Student: The target is chorismate lyase from an uncultured bacterium: MQYTIWQKYRESLNVPAYLHPWILHEGSFMKHLKQKGILDARVQLLNQSWQFPLTDEKQYTGIPNRTYALVREVLILSEDQKWMVARTIVPRQTLTGKQRQLAGLKNRALGSVLFKEPAISRSEFEMTYLPIKNSYHALLKAAGFQDHRLWARRSLFYWQNKPLLLIEIFLPDMKLL

The starting design is a 74-residue minibinder: QKRRFTREEYRLARILMKFFRKNGVPPPDDEEELLEYIRDLRRGAGFSPEQVIEFFQSGVLDLLRRARRRRRRR

The two are predicted to dock like this:
């Protein structure tokens, strides 16, 4: 059975101090990196395809069982560092109107579209600690981190009342910031 | 020769399995998978035994609350 235990932030979660500026930050991850002096961050597309979402992803987004969603997975990196792996779940009904541009992002940051829209809202963040055996193994392997224990957060964006799910897995180089 | 899990990790797993059964929540695939998660929380993230229990119980209760809300909306 593959499921991930997500919950709201609290001090008893033992989130390490180096992640405290990041775990509840509501702005663009890319912009936040720039504010920390990282001027060369870029997005590398790892995968974009129609997939069945994971069980916890379906439950959180409301996507029915056995229903495809557009899944986008990226690595955010600099020349010598890998910062974060993001997984975005876009329900089919969300890909209408302006939101259709989400399918054509290529190597552009998701925040370059989302945070420019005045009608965007975001849920409270939920956190998890991913054990070595976790539901994101294939994604972490593609990024080179399959044998790591990692902190992650998730949230829902609502664009004109249509949801999309963002999962952010913080990589060890975040300790450098 | 070496035990893969400590007595405390087994104790925590038994407590959590009882909690899952009481609340009608399917546990992880098997006890070994739960033990590995407990080990990683304890040894990797530095959780106390109480924090391990809280981690699973709080997360599962949130999952159950969402399932009830979705049934009402239908």
């Amino acid at each position: 059975m593959q499921y991930t235990i997500w919950q709201k932030y609290r001090e008893s979660l033992n989130v390490p101090a180096y992640l405290h500026p990041w775990i509840l930050h509501e702005g663009s991850f890319m912009k936040h990196l720039k504010q920390k002096g990282i001027l060369d961050a870029r997005v590398q597309l790892l995968n974009q395809s129609w997939q069945f979402p994971l069980t916890d992803e379906k439950q959180y987004t409301g996507i029915p069982n056995r229903t495809y969603a557009l899944v986008r997975e990226v690595l955010i990196l600099s020349e010598d560092q890998k910062w974060m792996v993001a997984r975005t779940i876009v329900p089919r009904q969300t890909l209408t109107g302006k939101q259709r541009q989400l399918a054509g992002l290529k190597n552009r940051a998701l925040g370059s579209v989302l945070f420019k829209e005045p009608a965007i809202s975001r849920s409270e963040f939920e956190m998890t600690y991913l054990p070595i055996k976790n539901s994101y193994h294939a994604l972490l392997k593609a990024a080179g981190f399959q044998d790591h224990r990692l902190w992650a957060r998730r949230s829902l964006f609502y664009w004109q009342n249509k949801p999309l799910l963002l999962i952010e897995i913080f990589l060890p180089d975040m300790k450098l910031l | 020769q070496k035990r893969r899990f400590t007595r405390e990790e087994y104790r925590l797993a038994r407590i959590l399995m009882k909690f899952f059964r009481k609340n009608g929540v399917p546990p992880p695939d098997d006890e070994e998978e739960l033990l590995e998660y407990i080990r990683d929380l304890r040894r990797g993230a530095g959780f106390s035994p109480e924090q391990v229990i809280e981690f699973f119980q709080s997360g599962v209760l949130d999952l159950l609350r969402r399932a009830r809300r979705r049934r009402r909306r239908r």

How does it sit?

Tutor: Binder helix 2 lies against target Tyr129, Pro131, Lys133 and Arg149. The following loop and helix 3 meet the target's N-terminal stretch, and that helix continues to target Tyr60 and Glu126. All structures and binding effects here are computed, not measured. We compare each design with the best so far, the reference.

Student: What do L41W, Q51N and G59S do? Binder Leu41 rests on target Tyr129, Gln51 hydrogen-bonds to target Ser12 and Asn14, and Gly59 makes little contact.

Tutor: They bring a large predicted loss. The tryptophan keeps target Tyr129 and, like the serine, reaches target Ile5, but the asparagine loses both hydrogen bonds, perhaps because it is too short.

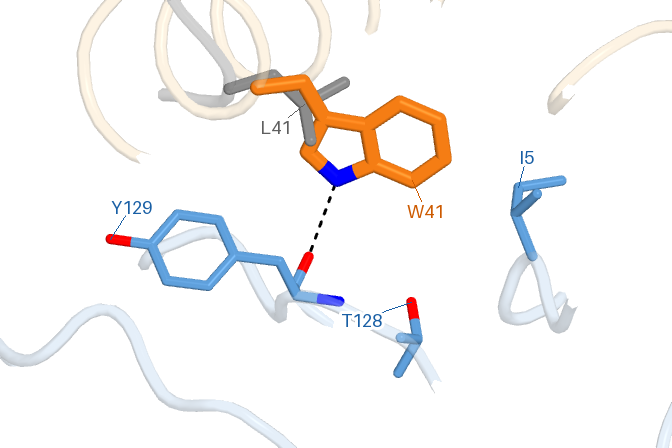
L41W beside target Ile5 and Tyr129, with the old side chain gray, the new one orange and target residues blue. The close-ups each come from a single predicted structure, whose polar contacts are dashed; the text counts only contacts that most of the models share.

Student: And G46P with F56M? The glycine's backbone hydrogen-bonds to target Asn14, and the phenylalanine touches target Ile5.

Tutor: That is a much poorer predicted binder, with no reliable placement on the target. Proline may distort the loop, though its effect cannot be separated from the methionine's.

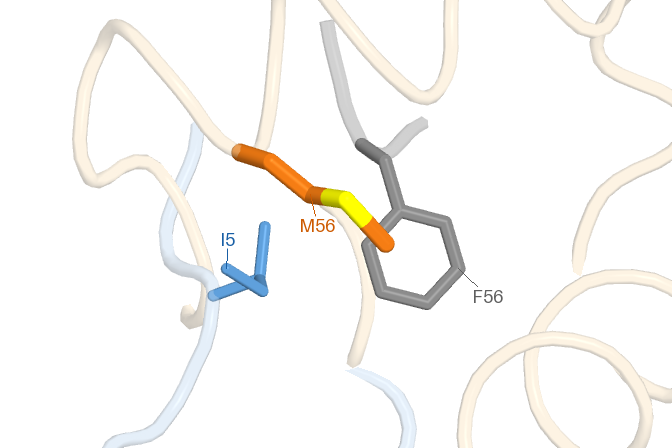
F56M near target Ile5, overlaid on the reference pose.

Student: What about E36Y, D40E and G46Q? Binder Glu36 and Asp40 form salt bridges with target Lys133 and Arg149, respectively, and Gly46 bonds to target Asn14.

Tutor: The set is predicted to be very harmful, leaving the pose uncertain. Removing one acid and lengthening the other could upset the charge pairing.

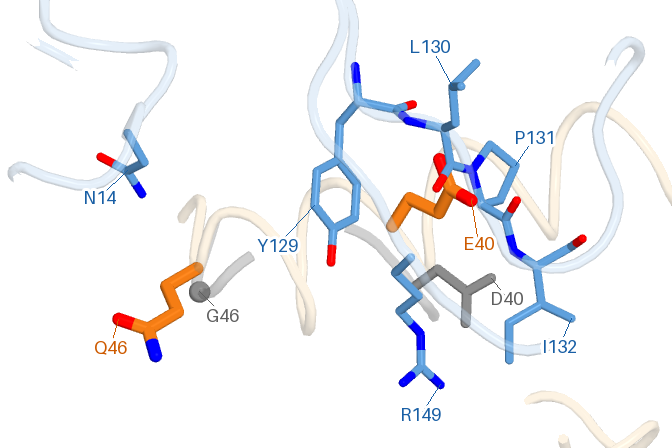
D40E and G46Q on the reference pose, near target Asn14, Ile132 and Arg149.

Student: Suppose the changes are D40K and F47L. The aspartate also bonds to the backbone of target Ile132, while the phenylalanine lies against target Leu13, Asn14 and Trp151.

Tutor: The predicted loss is large, and no dependable complex emerges. Lysine would put a positive charge beside target Arg149, a plausible source of repulsion.

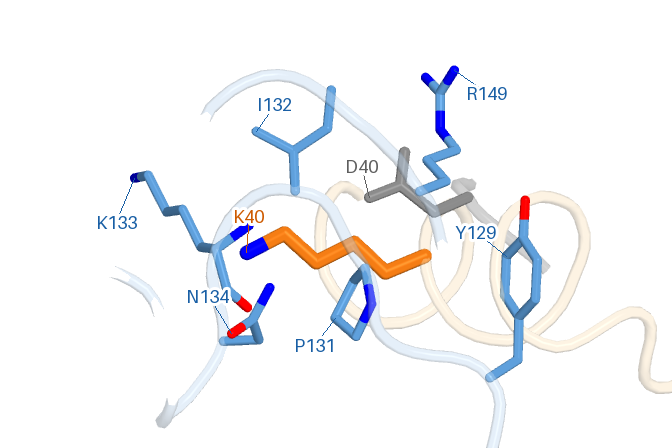
D40K on the reference pose, beside target Ile132 and Arg149.

Student: How do P27A, Y37Q and L63M fare? Binder Tyr37 touches target Pro131 and bonds to the backbone of target Tyr129; the other two only graze the target.

Tutor: They make a poorer predicted binder. The glutamine keeps target Pro131 without the hydrogen bond, the alanine has no lasting contact, and the methionine finds target Tyr3. Binder Phe55 also leaves target Ile5, so weaker packing may contribute.

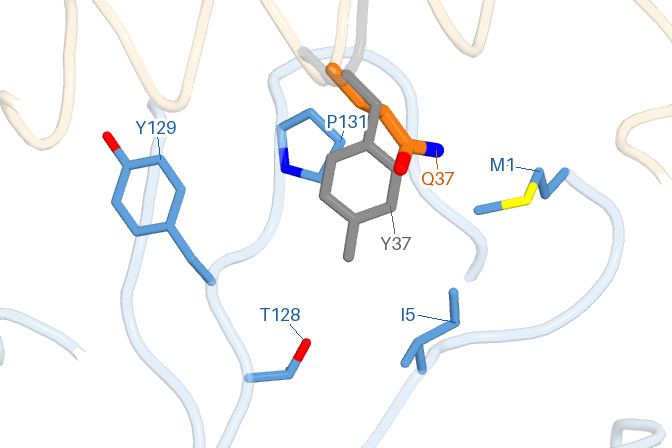
Y37Q with target Tyr129 and Pro131.

Student: Consider Y37F, L41N and R66Y. The tyrosine and leucine both meet target Tyr129; the arginine touches target Tyr60 and pairs with target Glu126.

Tutor: This gives a large predicted loss, without a trustworthy pose. A polar asparagine may suit the leucine's packing site badly, but no change is isolated.

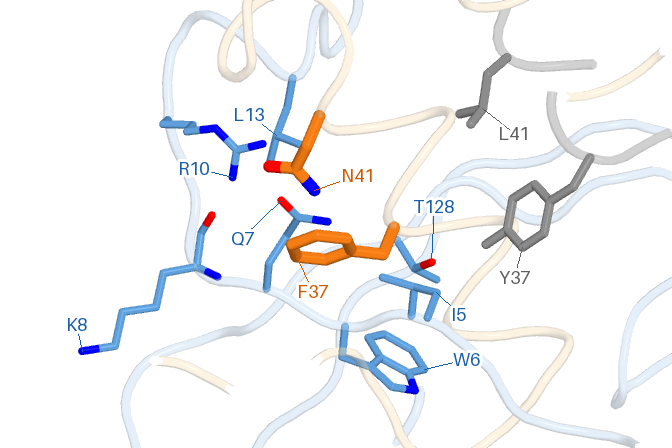
Y37F and L41N on the reference pose, with target Ile5, Leu13 and Thr128.

Student: What follows from E36Q, Y37H and A45S? The old residues contact target Lys133, Pro131 and Tyr129, respectively.

Tutor: They are predicted to be harmful. The histidine and serine preserve packing, but the salt bridge to target Lys133 and the hydrogen bond to target Tyr129 disappear. Together those losses may outweigh binder Pro28's added contacts with target Tyr3 and Ile5.

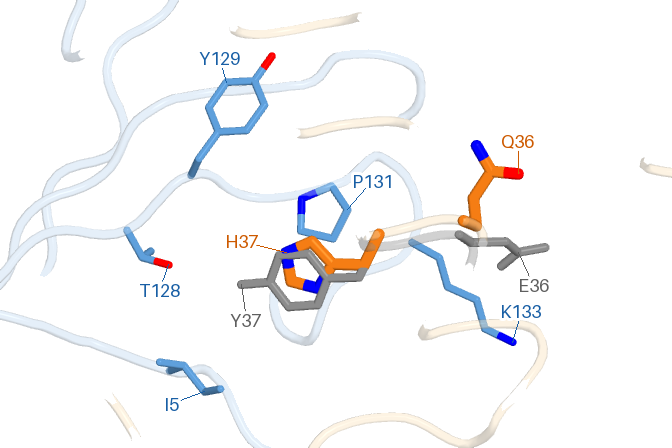
Y37H and E36Q near target Tyr129, Pro131 and Lys133.

Student: And F55V with R66L? Binder Phe55 sits among target Ile5, Gln7 and Leu13, and the arginine pairs with target Glu126.

Tutor: The result is a predicted loss. The valine retains only target Gln7, and the leucine touches target Gln59, with no salt bridge. Valine is probably too small to fill the ring's space.

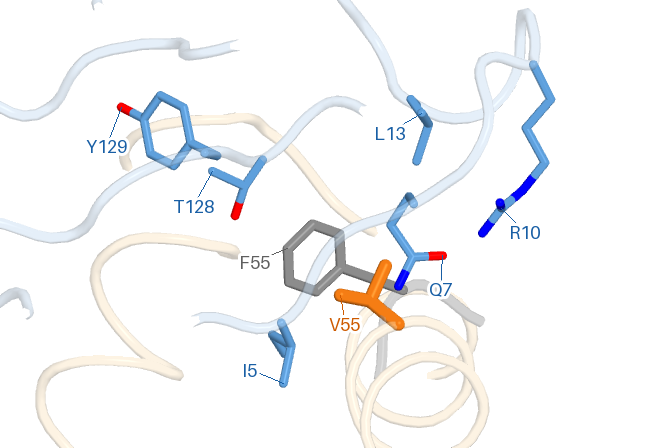
F55V among target Ile5, Gln7 and Leu13.

Student: Take F47I, Q51H and E54L. The phenylalanine covers target Leu13, Asn14 and Trp151, both polar residues bond to target Ser12, and the glutamate pairs with target Arg10.

Tutor: This design is a poorer predicted binder. The isoleucine keeps only target Leu13, while the other two stay in contact without their hydrogen bonds or salt bridge. Reduced packing and lost polar pairing could both matter.

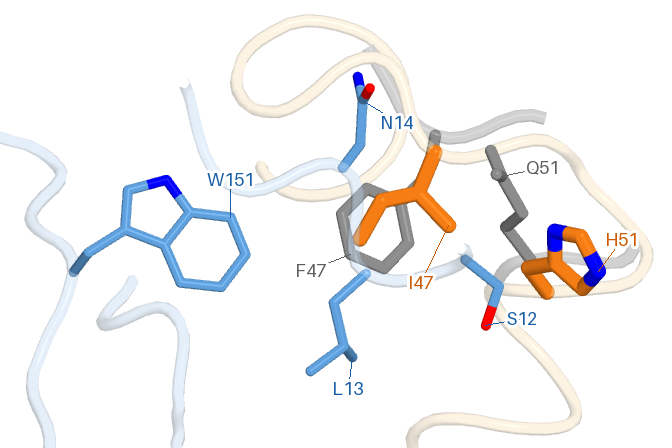
F47I and Q51H beside target Ser12, Leu13, Asn14 and Trp151.

Student: What if E36R and L41K replace the partners of target Lys133 and Tyr129?

Tutor: A large predicted loss follows, and the binder has no convincing placement. Two added positive charges probably suit a surface bearing target Lys133 and Arg149 poorly.

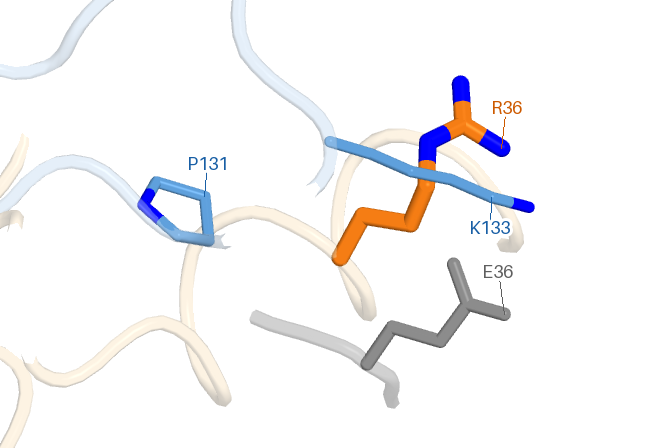
E36R on the reference pose, near target Pro131 and Lys133.

Student: How about Y37T and D40W? Both old residues touch target Pro131 and hydrogen-bond to the nearby target backbone.

Tutor: The pair is predicted to be strongly harmful, and the pose is unresolved. Tryptophan cannot replace the salt bridge to target Arg149 and may crowd the site.

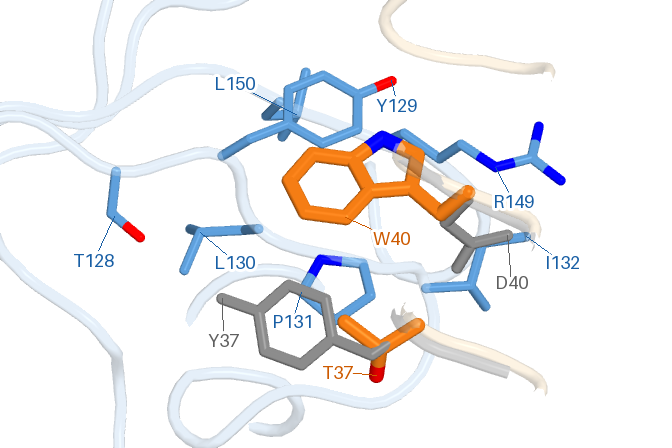
D40W and Y37T on the reference pose, with target Tyr129, Pro131 and Arg149.

Student: And Y37L, F47L and L63I? The rings rest on target Pro131 and Trp151, respectively, while binder Leu63 brushes target Gln59.

Tutor: That makes a far poorer predicted binder, whose contacts cannot be assigned reliably. Giving up two aromatic rings may remove too much packing surface.

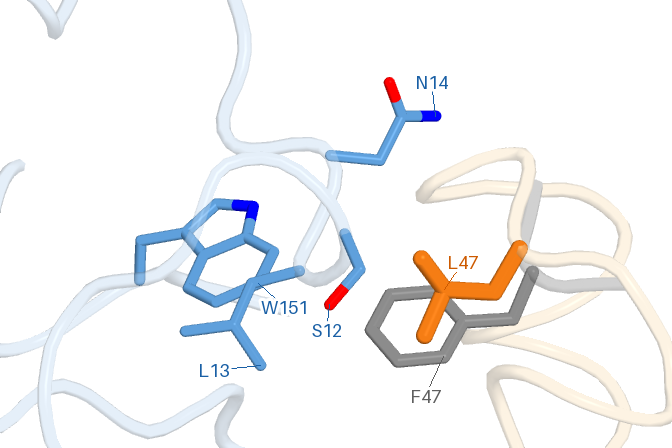
F47L near target Leu13, Asn14 and Trp151.

Student: What happens with F55W and R70V? The phenylalanine contacts target Ile5, Gln7 and Leu13; the arginine bonds to the backbone of target Gln59 and Tyr60.

Tutor: They are predicted to be harmless but bring no gain, so the starting design remains the reference. The tryptophan adds target Thr128 and Tyr129, while the valine hardly reaches the target, and binder Tyr37 and Glu54 lose hydrogen bonds. Extra packing may offset those losses.

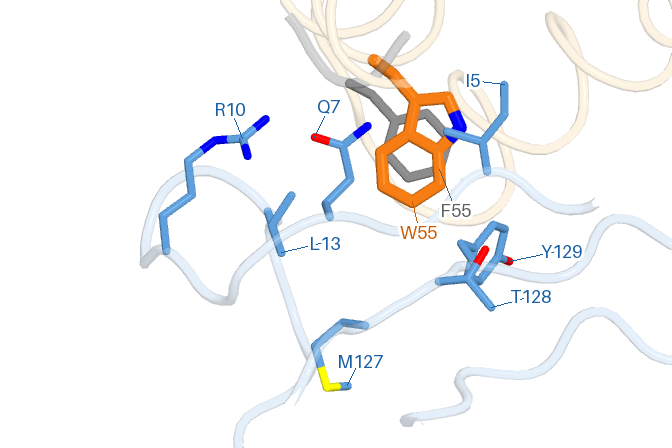
F55W among target Ile5, Leu13, Thr128 and Tyr129.

Student: Consider G44H, R66Y and A67Q. The glycine skims target Tyr129 and Arg149, and the alanine has no regular partner. The arginine pairs with target Glu126 but lies near target Arg154.

Tutor: This is a predicted gain, and it becomes the reference. The histidine meets target Arg149 and the glutamine target Gln59. The tyrosine lies against target Gln59, Tyr60 and Glu126, hydrogen-bonding to the last. Broader packing and less repulsion from target Arg154 may help. Still, R66Y also appears in an earlier losing design, so the credit belongs to the set.

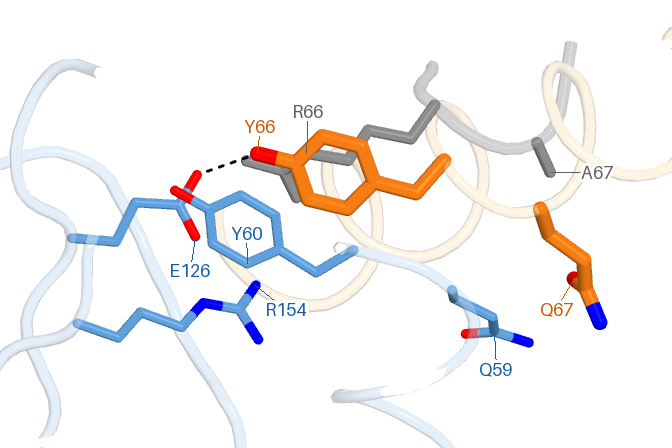
R66Y and A67Q with target Gln59, Tyr60, Glu126 and Arg154.

Student: What do E33D and D62L do from there? Binder Glu33 touches target Lys133, and binder Asp62 sits near target Glu126.

Tutor: They make a better predicted binder, and both carry forward into the reference. The new aspartate forms a salt bridge with target Lys133, and the leucine nestles against target Gln7 and Glu126. The likely benefit is adding one attraction while removing a repulsion between acids.

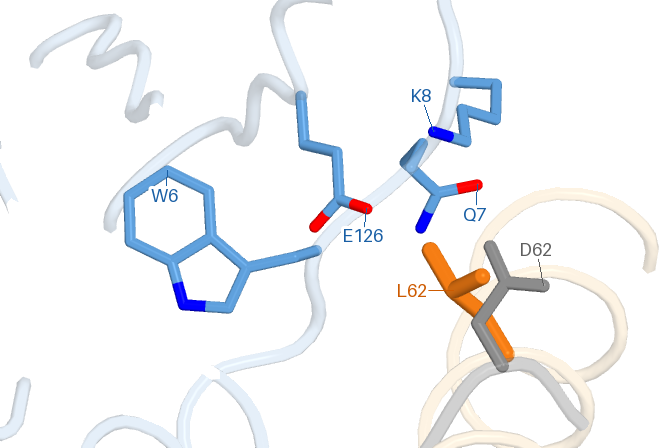
D62L beside target Gln7 and Glu126.

Student: And E54M, V60E and L62F? The glutamate engages target Arg10 and Ser12, the valine grazes target Tyr3 and Ile5, and the leucine has those contacts with target Gln7 and Glu126.

Tutor: Here the predicted loss is large. The methionine loses the polar contacts, and the phenylalanine meets target Tyr3 instead. Binder Glu60 gains a backbone bond to target Trp6 but approaches target Glu126. Trading a salt bridge for repulsion may be responsible.

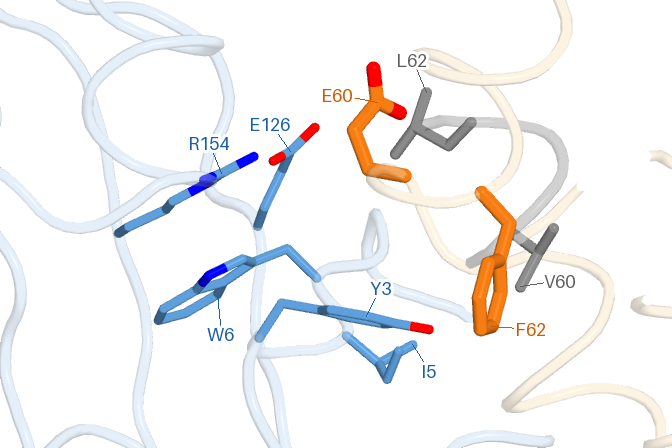
L62F and V60E near target Tyr3, Trp6 and Glu126, with the old binder overlaid on the new pose.

Student: How do E36L, Y37H and L63Q compare? The glutamate pairs with target Lys133, the tyrosine contacts target Met1, Tyr129 and Pro131, and the leucine now touches target Tyr3 and Gln59.

Tutor: Predicted binding is about unchanged, and the reference stays. The salt bridge goes and the histidine keeps only target Pro131, but the glutamine bonds to target Gln59 and reaches target Asp56. That may compensate, as may binder Asp33's hold on target Lys133.

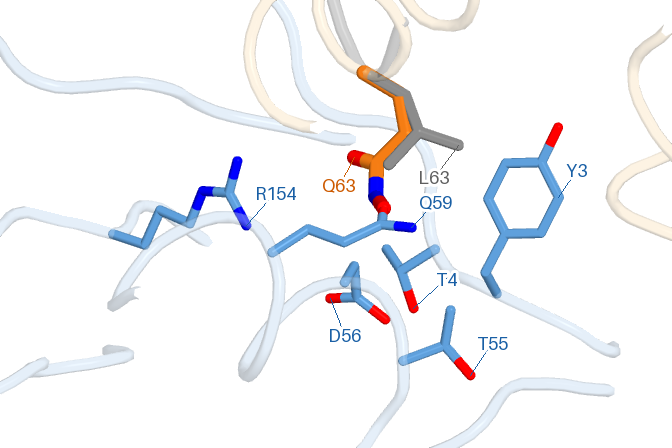
L63Q among target Tyr3, Asp56 and Gln59.

Student: What about P27D, F55N and Y66L? The proline makes little contact, the phenylalanine spans target Ile5, Gln7, Leu13 and Tyr129, and the tyrosine bonds to target Glu126.

Tutor: They are predicted to be very harmful, with no settled pose. Two rings are gone, and a small polar asparagine probably fits the largely hydrophobic site poorly.

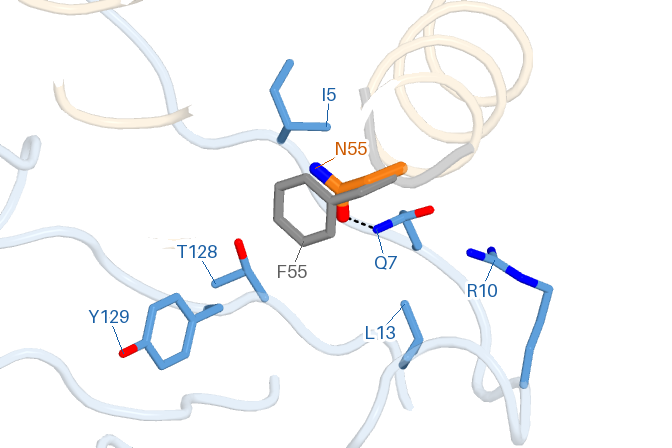
F55N with target Ile5, Gln7, Leu13 and Tyr129.

Student: Which design is best overall?

Tutor: The best predicted binder carries E33D, G44H, D62L, R66Y and A67Q, and its interface is confidently modelled: QKRRFTREEYRLARILMKFFRKNGVPPPDDEEDLLEYIRDLRRHAGFSPEQVIEFFQSGVLLLLRYQRRRRRRR

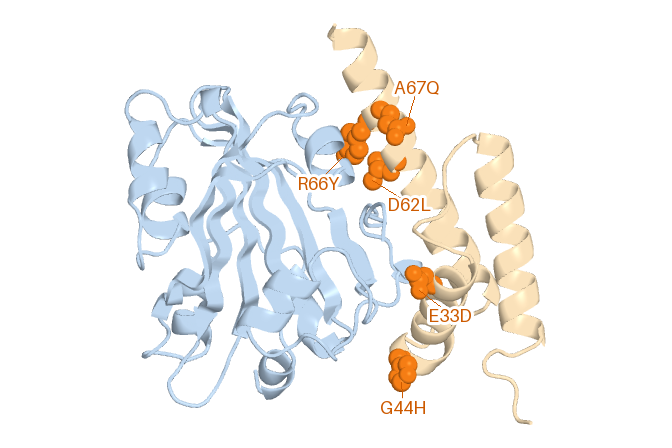
The final complex, with the target pale blue, the binder pale orange and side chains that differ from the start as orange spheres.

Student: So what does this target want from a binder?

Tutor: Because the changes come in groups, preferences at single positions are inferences. The predictions favor aromatic rings at binder positions 47 and 55, around target Ile5, Leu13 and Trp151, with leucine at binder position 41 and glycine at 46. They favor acids at binder positions 33, 40 and 54, facing target Lys133, Arg149 and Arg10, and binder Gln51 for bonding to target Ser12. Near target Gln59 and Glu126, they favor uncharged packing by binder Leu62, Tyr66 and Gln67, accompanied by binder His44 against target Arg149. Binder positions 36, 37 and 70 can vary in some combinations.

The predictions argue against adding positive charge to the contact face of helix 2, placing acids near target Glu126, and shrinking the rings at binder positions 47 and 55.